# Mutating a minibinder against an Lrp/AsnC family regulator

The target is an Lrp/AsnC family transcriptional regulator from a Candidatus Bathyarchaeota archaeon. Its binding site consists mainly of β-strands and their adjoining loops.

Target sequence: MFKRFPPNRYEKGETVLDAYILINAKPGKVWKIAEDLLKVPKIDVAHVVTGQYDIIAHVKFEDMDALKKVLSRVQNIGGITRTQTAVSMVTKSKEPV

Starting minibinder, 63 residues: MSESERIYRALSPSQRRRARRMGRPIARAINREPGATPEERAEERARAWRAVVVSLRLGLADQ

At the outset, binder helix 2 lies against target Tyr20, Leu22, His47, Tyr53 and Ile56. Helix 3 meets target Asp18, Tyr20 and Ala86 through Ser88, while the binder's tail pairs with the backbone of target Thr85.

All structures and outcomes here are predictions, with no measured affinities behind them. Each mutant is made from, and compared with, the best design so far, called the template.

## p.Met22Tyr

The p.Met22Tyr mutant is predicted to bind much more weakly. Binder Met22, in helix 2, lightly brushes target Leu22, Tyr53 and Gln84 through Ala86. With tyrosine, the binder cannot be placed reliably, suggesting that this space accepts a flexible chain more readily than a rigid ring.

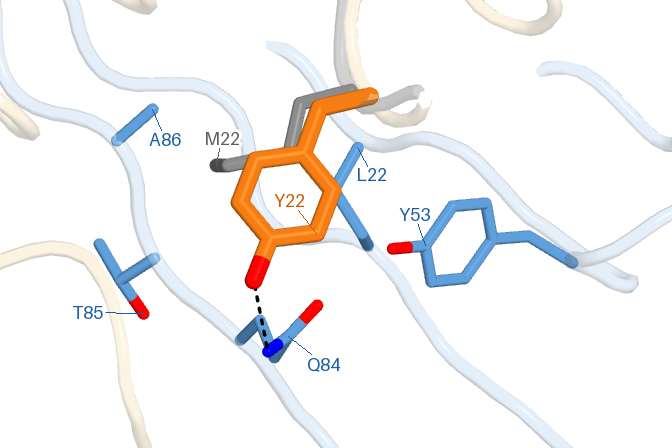
Binder p.Met22Tyr beside target Leu22, Tyr53 and Gln84, with the old side chain gray, the new one orange and target residues blue. Only one of the repeated predictions is pictured each time, with dashes for its possible hydrogen bonds; some don't hold up in repeat predictions, and the text doesn't count them.

## p.Arg32Lys + p.Asp62Ala

Together, p.Arg32Lys + p.Asp62Ala are computed to be unfavorable. Binder Arg32 in helix 2 grazes target Val48 and Val49, and binder Asp62 in the tail grazes target Gln84. Neither replacement holds a contact, and the backbone hydrogen bond between binder Ala61 and target Thr85 disappears. A looser tail may contribute, but either mutation could be responsible.

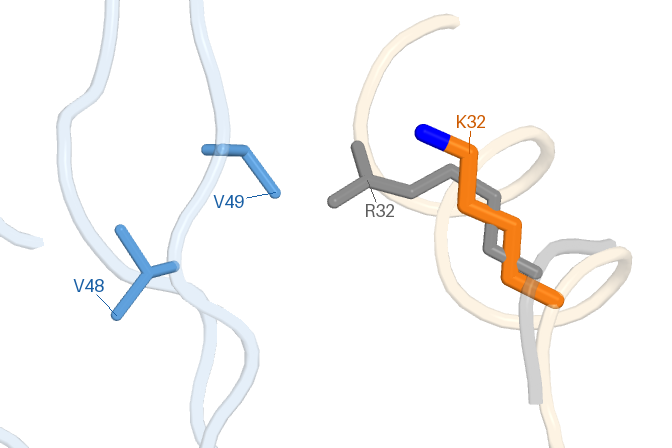
Binder p.Arg32Lys near target Val48 and Val49.

## p.Glu33Asp

For p.Glu33Asp, predicted binding is far weaker. Binder loop residue Glu33 rests against target His47 and hydrogen-bonds to it, whereas the mutant has no dependable binding arrangement. Aspartate keeps the charge but is one methylene shorter, so its carboxylate may fall short of the histidine.

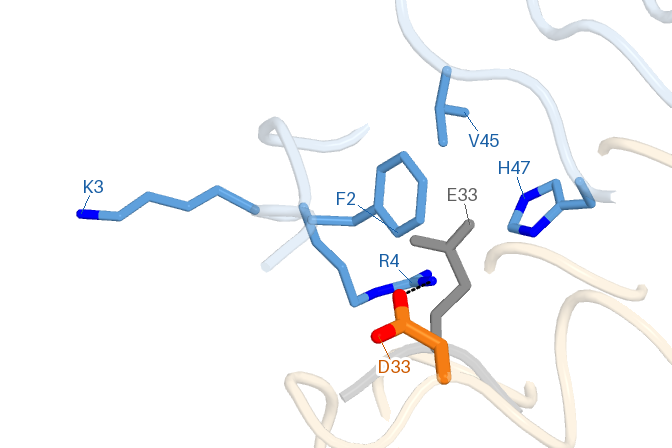
Binder p.Glu33Asp with target Arg4, Val45 and His47.

## p.Pro25Phe + p.Ser55Gln

The combination p.Pro25Phe + p.Ser55Gln is computed to be strongly unfavorable. Binder Pro25 in helix 2 sits against target Tyr53, while binder Ser55 in helix 3 touches target Ala86 and hydrogen-bonds to the Val87 backbone. The mutant's placement is uncertain. Both replacements are larger, and either could crowd the interface.

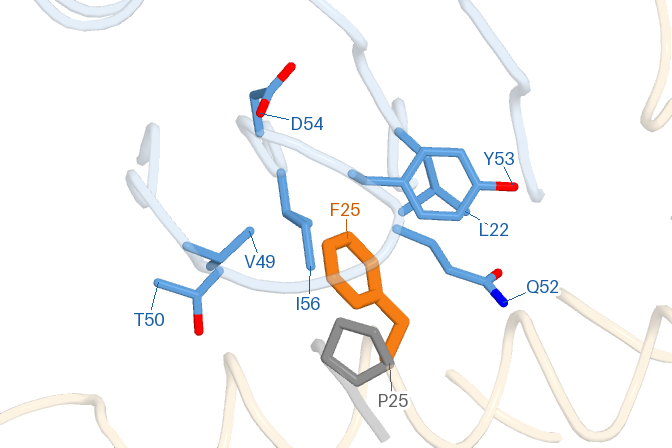
Binder p.Pro25Phe with target Leu22, Tyr53 and Ile56.

## p.Arg18Ser

The p.Arg18Ser mutant is predicted to bind more tightly and becomes the template. Binder Arg18, in helix 2, only skims target Gln84. Serine makes no lasting contact, but binder Met22 now settles against that glutamine. Removing a long, charged side chain may make room for its neighbor one helical turn away.

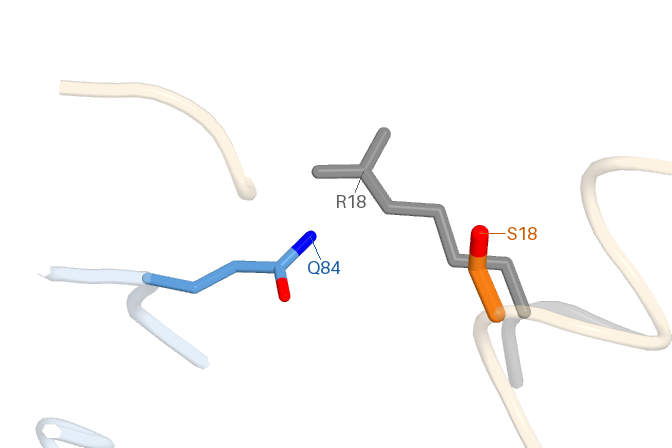
Binder p.Arg18Ser near target Gln84.

## p.Arg21Lys

Predicted binding is essentially unchanged by p.Arg21Lys, which is not kept. Binder Arg21 in helix 2 lies against target Gln52. Lysine retains this contact and adds target Tyr53, but brings its positive charge near target Arg82. Extra packing and repulsion may cancel.

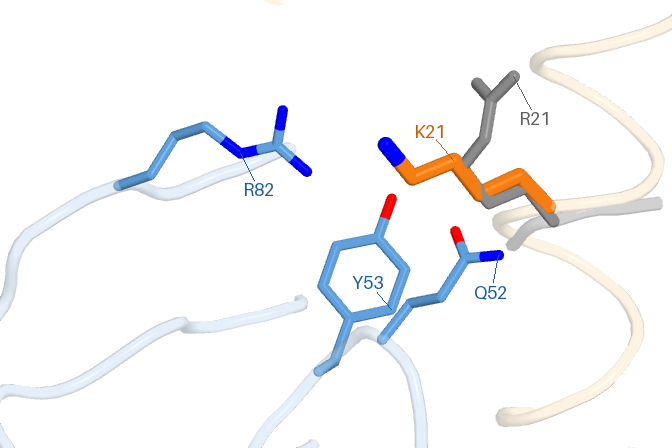
Binder p.Arg21Lys with target Gln52, Tyr53 and Arg82.

## p.Glu44Phe

The mutation p.Glu44Phe is computed to be roughly neutral, so the template stands. In helix 3, binder Glu44 hydrogen-bonds to target Tyr20. Phenylalanine cannot make that bond and leans on target Phe5 instead, apparently trading a polar contact for a nonpolar one of similar value.

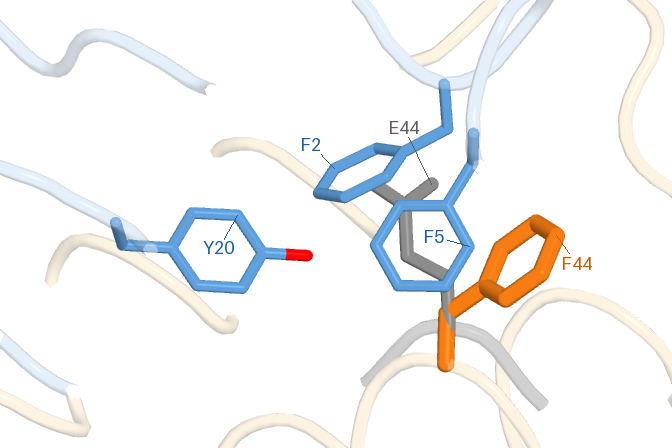
Binder p.Glu44Phe with target Phe2, Phe5 and Tyr20.

## p.Val52Leu

With p.Val52Leu, the design is predicted to bind far more weakly. Binder Val52 in helix 3 fits against target Ala86, and leucine leaves no well-defined complex. Both side chains are hydrophobic, so shape is the likely problem: the longer one may hold the helix away from the strand.

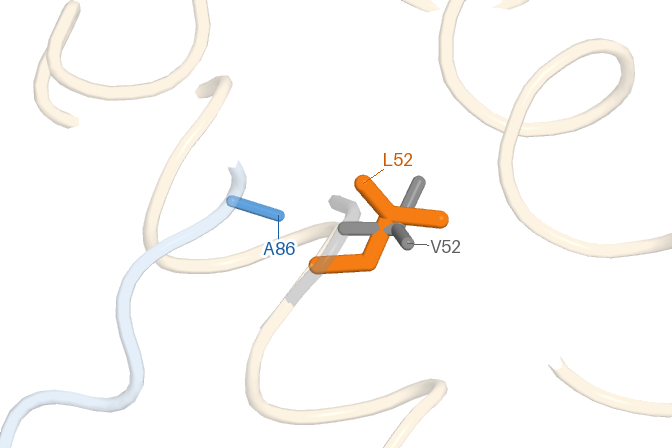
Binder p.Val52Leu beside target Ala86.

## p.Glu40Ala + p.Val54Lys

The double mutant p.Glu40Ala + p.Val54Lys is predicted to bind more weakly. Neither of these helix 3 positions engages the target consistently in the template. Afterward, binder Ala40 remains out of contact and Lys54 just reaches target Met89. These contacts do not explain the loss.

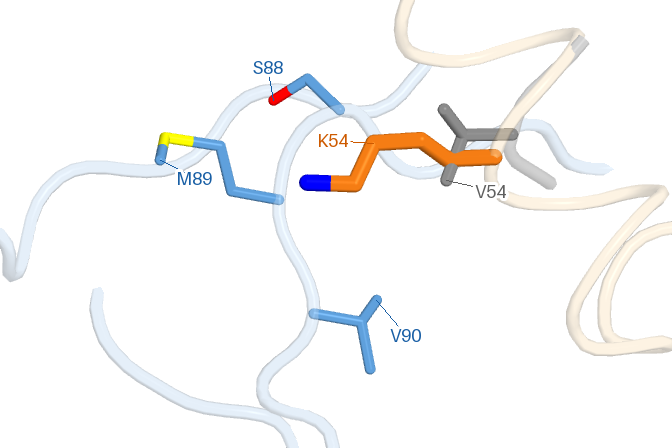
Binder p.Val54Lys near target Ser88, Met89 and Val90.

## p.Ala48Arg

The mutation p.Ala48Arg is computed to be highly unfavorable. Binder Ala48 presents its methyl group from helix 3 to target Tyr20. No credible docking emerges with arginine, probably because a long, charged side chain cannot fit where the helix approaches the aromatic ring so closely.

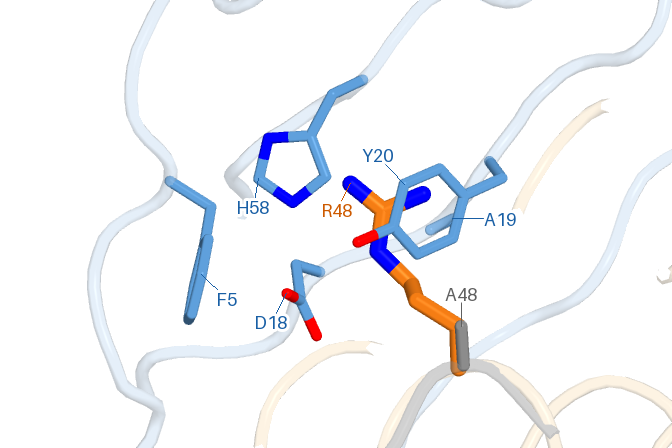
Binder p.Ala48Arg laid onto the template's pose, with target Asp18, Tyr20 and His58.

## p.Arg32Ile

Weaker binding is predicted for p.Arg32Ile. In this template, binder Arg32 donates a hydrogen bond to the backbone of target Val48. Isoleucine has no side-chain donor and holds no contact, although binder Ser55 gains packing against target Ala86. Loss of the hydrogen bond plausibly outweighs that gain.

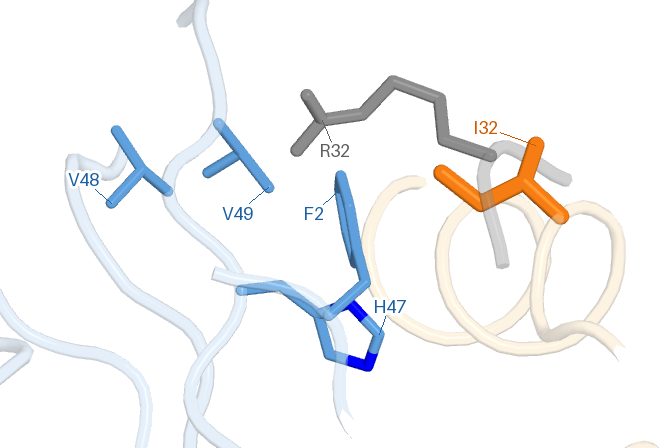
Binder p.Arg32Ile with target His47, Val48 and Val49.

## p.Pro25Phe + p.Glu40Asp

The pair p.Pro25Phe + p.Glu40Asp is computed to be very unfavorable. Binder Pro25 contacts target Tyr53, binder Glu40 has no regular partner, and the mutant's position on the target is unresolved. Phenylalanine again falls under suspicion for its bulk, but the accompanying mutation prevents a firm assignment.

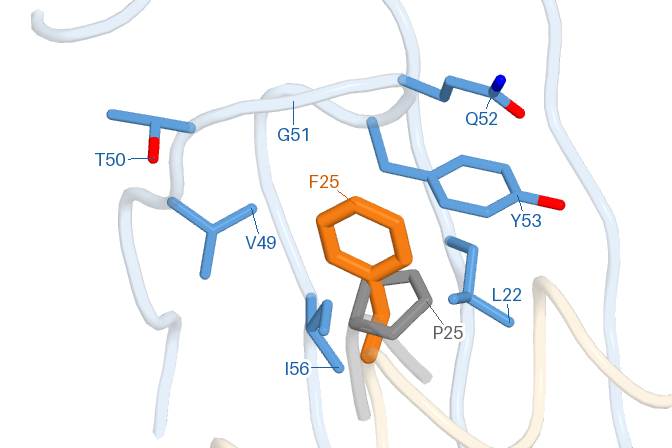
Binder p.Pro25Phe with target Gly51, Gln52 and Tyr53.

## p.Glu33Trp

The p.Glu33Trp mutant is predicted to bind about as well as the template and is not carried forward. Tryptophan exchanges the glutamate's contacts with target His47 for packing against target Phe5, Pro6, Tyr20 and Val45. Meanwhile, binder Ile26 and Ala29 lose their respective contacts with target Ile56 and His47, and binder Glu44 nears the like charge of target Asp18. The new surface seems merely to offset these costs.

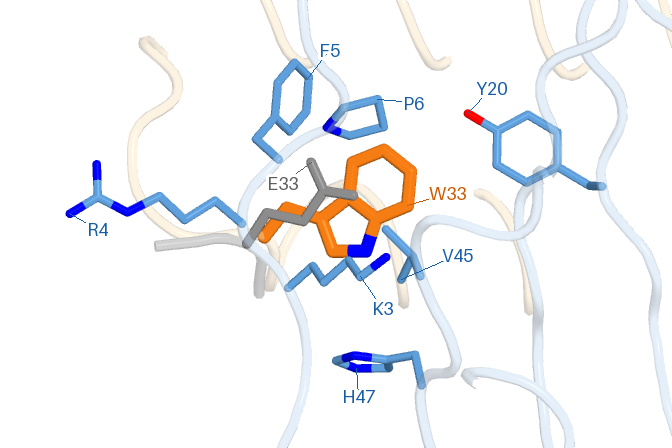
Binder p.Glu33Trp with target Phe5, Pro6, Tyr20, Val45 and His47.

## p.Pro25Asp + p.Glu44Asp

Together, p.Pro25Asp + p.Glu44Asp are computed to be favorable, and both enter the template. Where proline offers only packing against target Tyr53, binder Asp25 also meets target Gly51 and hydrogen-bonds to the backbone of Gln52 and Tyr53. A carboxylate is well suited to a loop's exposed amide groups.

Binder Asp44 gives up the bond to target Tyr20. Elsewhere, binder Met22 gains packing on target Tyr53, and binder Arg21 approaches the like-charged target Arg82. The new backbone bonds are a plausible source of the gain, though neither mutation is tested alone.

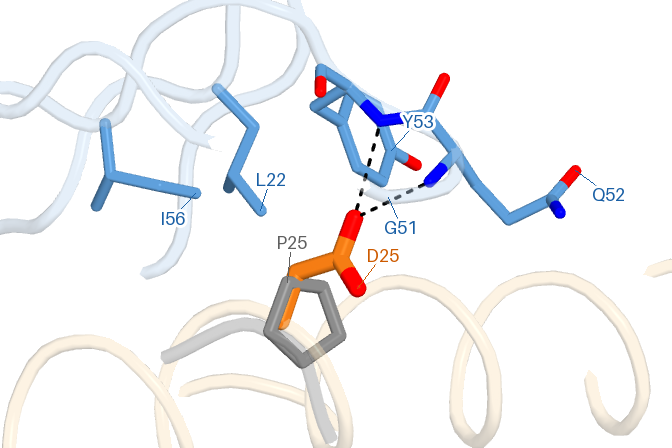
Binder p.Pro25Asp with target Gly51, Gln52 and Tyr53.

## p.Ser55Val

A large loss of predicted affinity follows p.Ser55Val. Binder Ser55 nestles against target Ala86 and hydrogen-bonds to the Val87 backbone, while the mutant has no trustworthy bound geometry. Valine removes the hydroxyl and adds a branch, so it probably both breaks the bond and crowds the target.

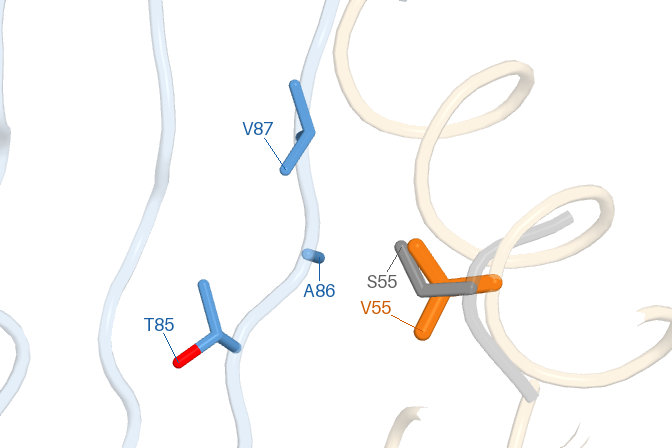
Binder p.Ser55Val with target Thr85, Ala86 and Val87.

## p.Ala29Val

With p.Ala29Val, the design is predicted to bind more tightly, and the mutation is kept. In helix 2, both alanine and valine contact target His47 and Ile56, although binder Ile26 loses its packing on the latter. Valine gains no new partner, so its extra methyl groups may simply fill the existing space better.

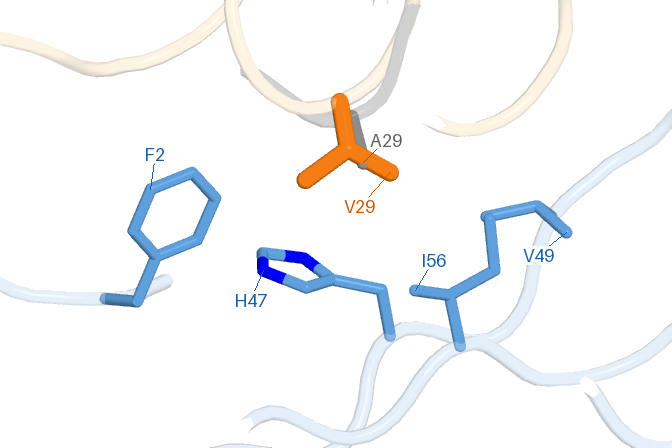
Binder p.Ala29Val with target His47, Val49 and Ile56.

## p.Glu40Asp

On its own, p.Glu40Asp is computed to be strongly unfavorable. Binder Glu40 now lies along target Arg4 and forms a salt bridge with it, whereas the mutant cannot be docked with confidence. Shorter reach may explain this. However, aspartate also appears in a poorly faring pair on a template without the bridge, so its low helix propensity may matter too.

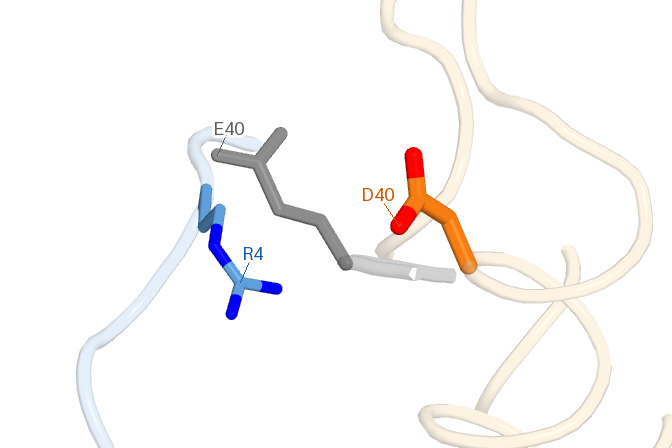
Binder p.Glu40Asp laid onto the template's pose, with target Arg4.

## p.Ala51Phe

The p.Ala51Phe mutant is predicted to bind much more weakly. Binder Ala51 in helix 3 sits against target Ala86 and Val87, and phenylalanine leaves the binding mode in doubt. The ring is probably too large for this close approach.

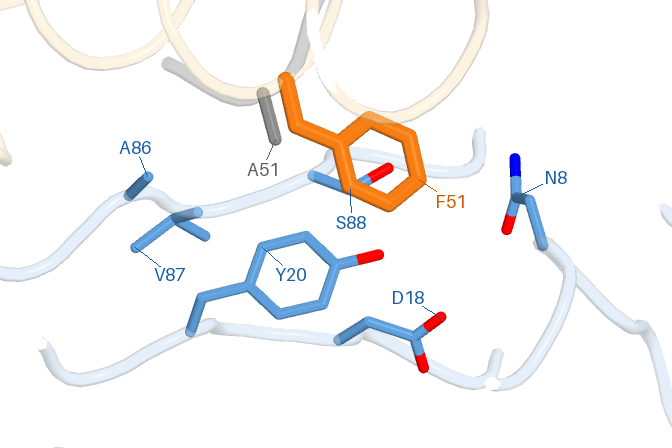
Binder p.Ala51Phe with target Tyr20, Ala86, Val87 and Ser88.

## The final design

The best design carries p.Arg18Ser + p.Pro25Asp + p.Ala29Val + p.Glu44Asp. It is predicted to bind far more tightly than the starting design, and its interface is modelled with confidence.

Final sequence: MSESERIYRALSPSQRRSARRMGRDIARVINREPGATPEERAEDRARAWRAVVVSLRLGLADQ

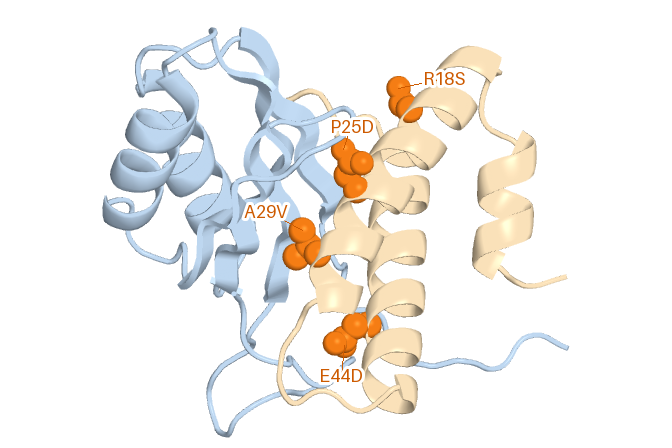
The final complex, with the target pale blue, the binder pale orange and side chains that differ from the start as orange spheres.

## What this target wants from a binder

Along binder helix 3, the predictions favor small side chains facing target Tyr20, Ala86 and Val87: alanine at 48 and 51, valine at 52 and a hydrogen-bonding serine at 55. Salt bridges border this patch in the final model, joining binder Glu40 and Asp44 to target Arg4, and binder Arg47 to target Asp18. Binder position 44 appears tolerant, whereas 40 favors glutamate.

Along helix 2, they favor flexible methionine at 22, valine over alanine at 29 and serine over arginine at 18, with Ile26 supplying further hydrophobic contact. Binder Asp25, favored together with Asp44, engages the target loop backbone at Gln52 and Tyr53. Arginine is preferred at binder position 32, and 33 accepts glutamate or tryptophan. The binder's tail adds hydrogen bonds to target Gln75, Gln84 and Thr85.

The predictions argue against enlarging the close-fitting residues of helix 3, placing tyrosine at binder position 22, or shortening binder Glu33 or Glu40 to aspartate. Even a mutation that preserves charge or hydrophobicity can carry a large computed penalty here, which suggests that side-chain length and shape need as much attention as chemical class.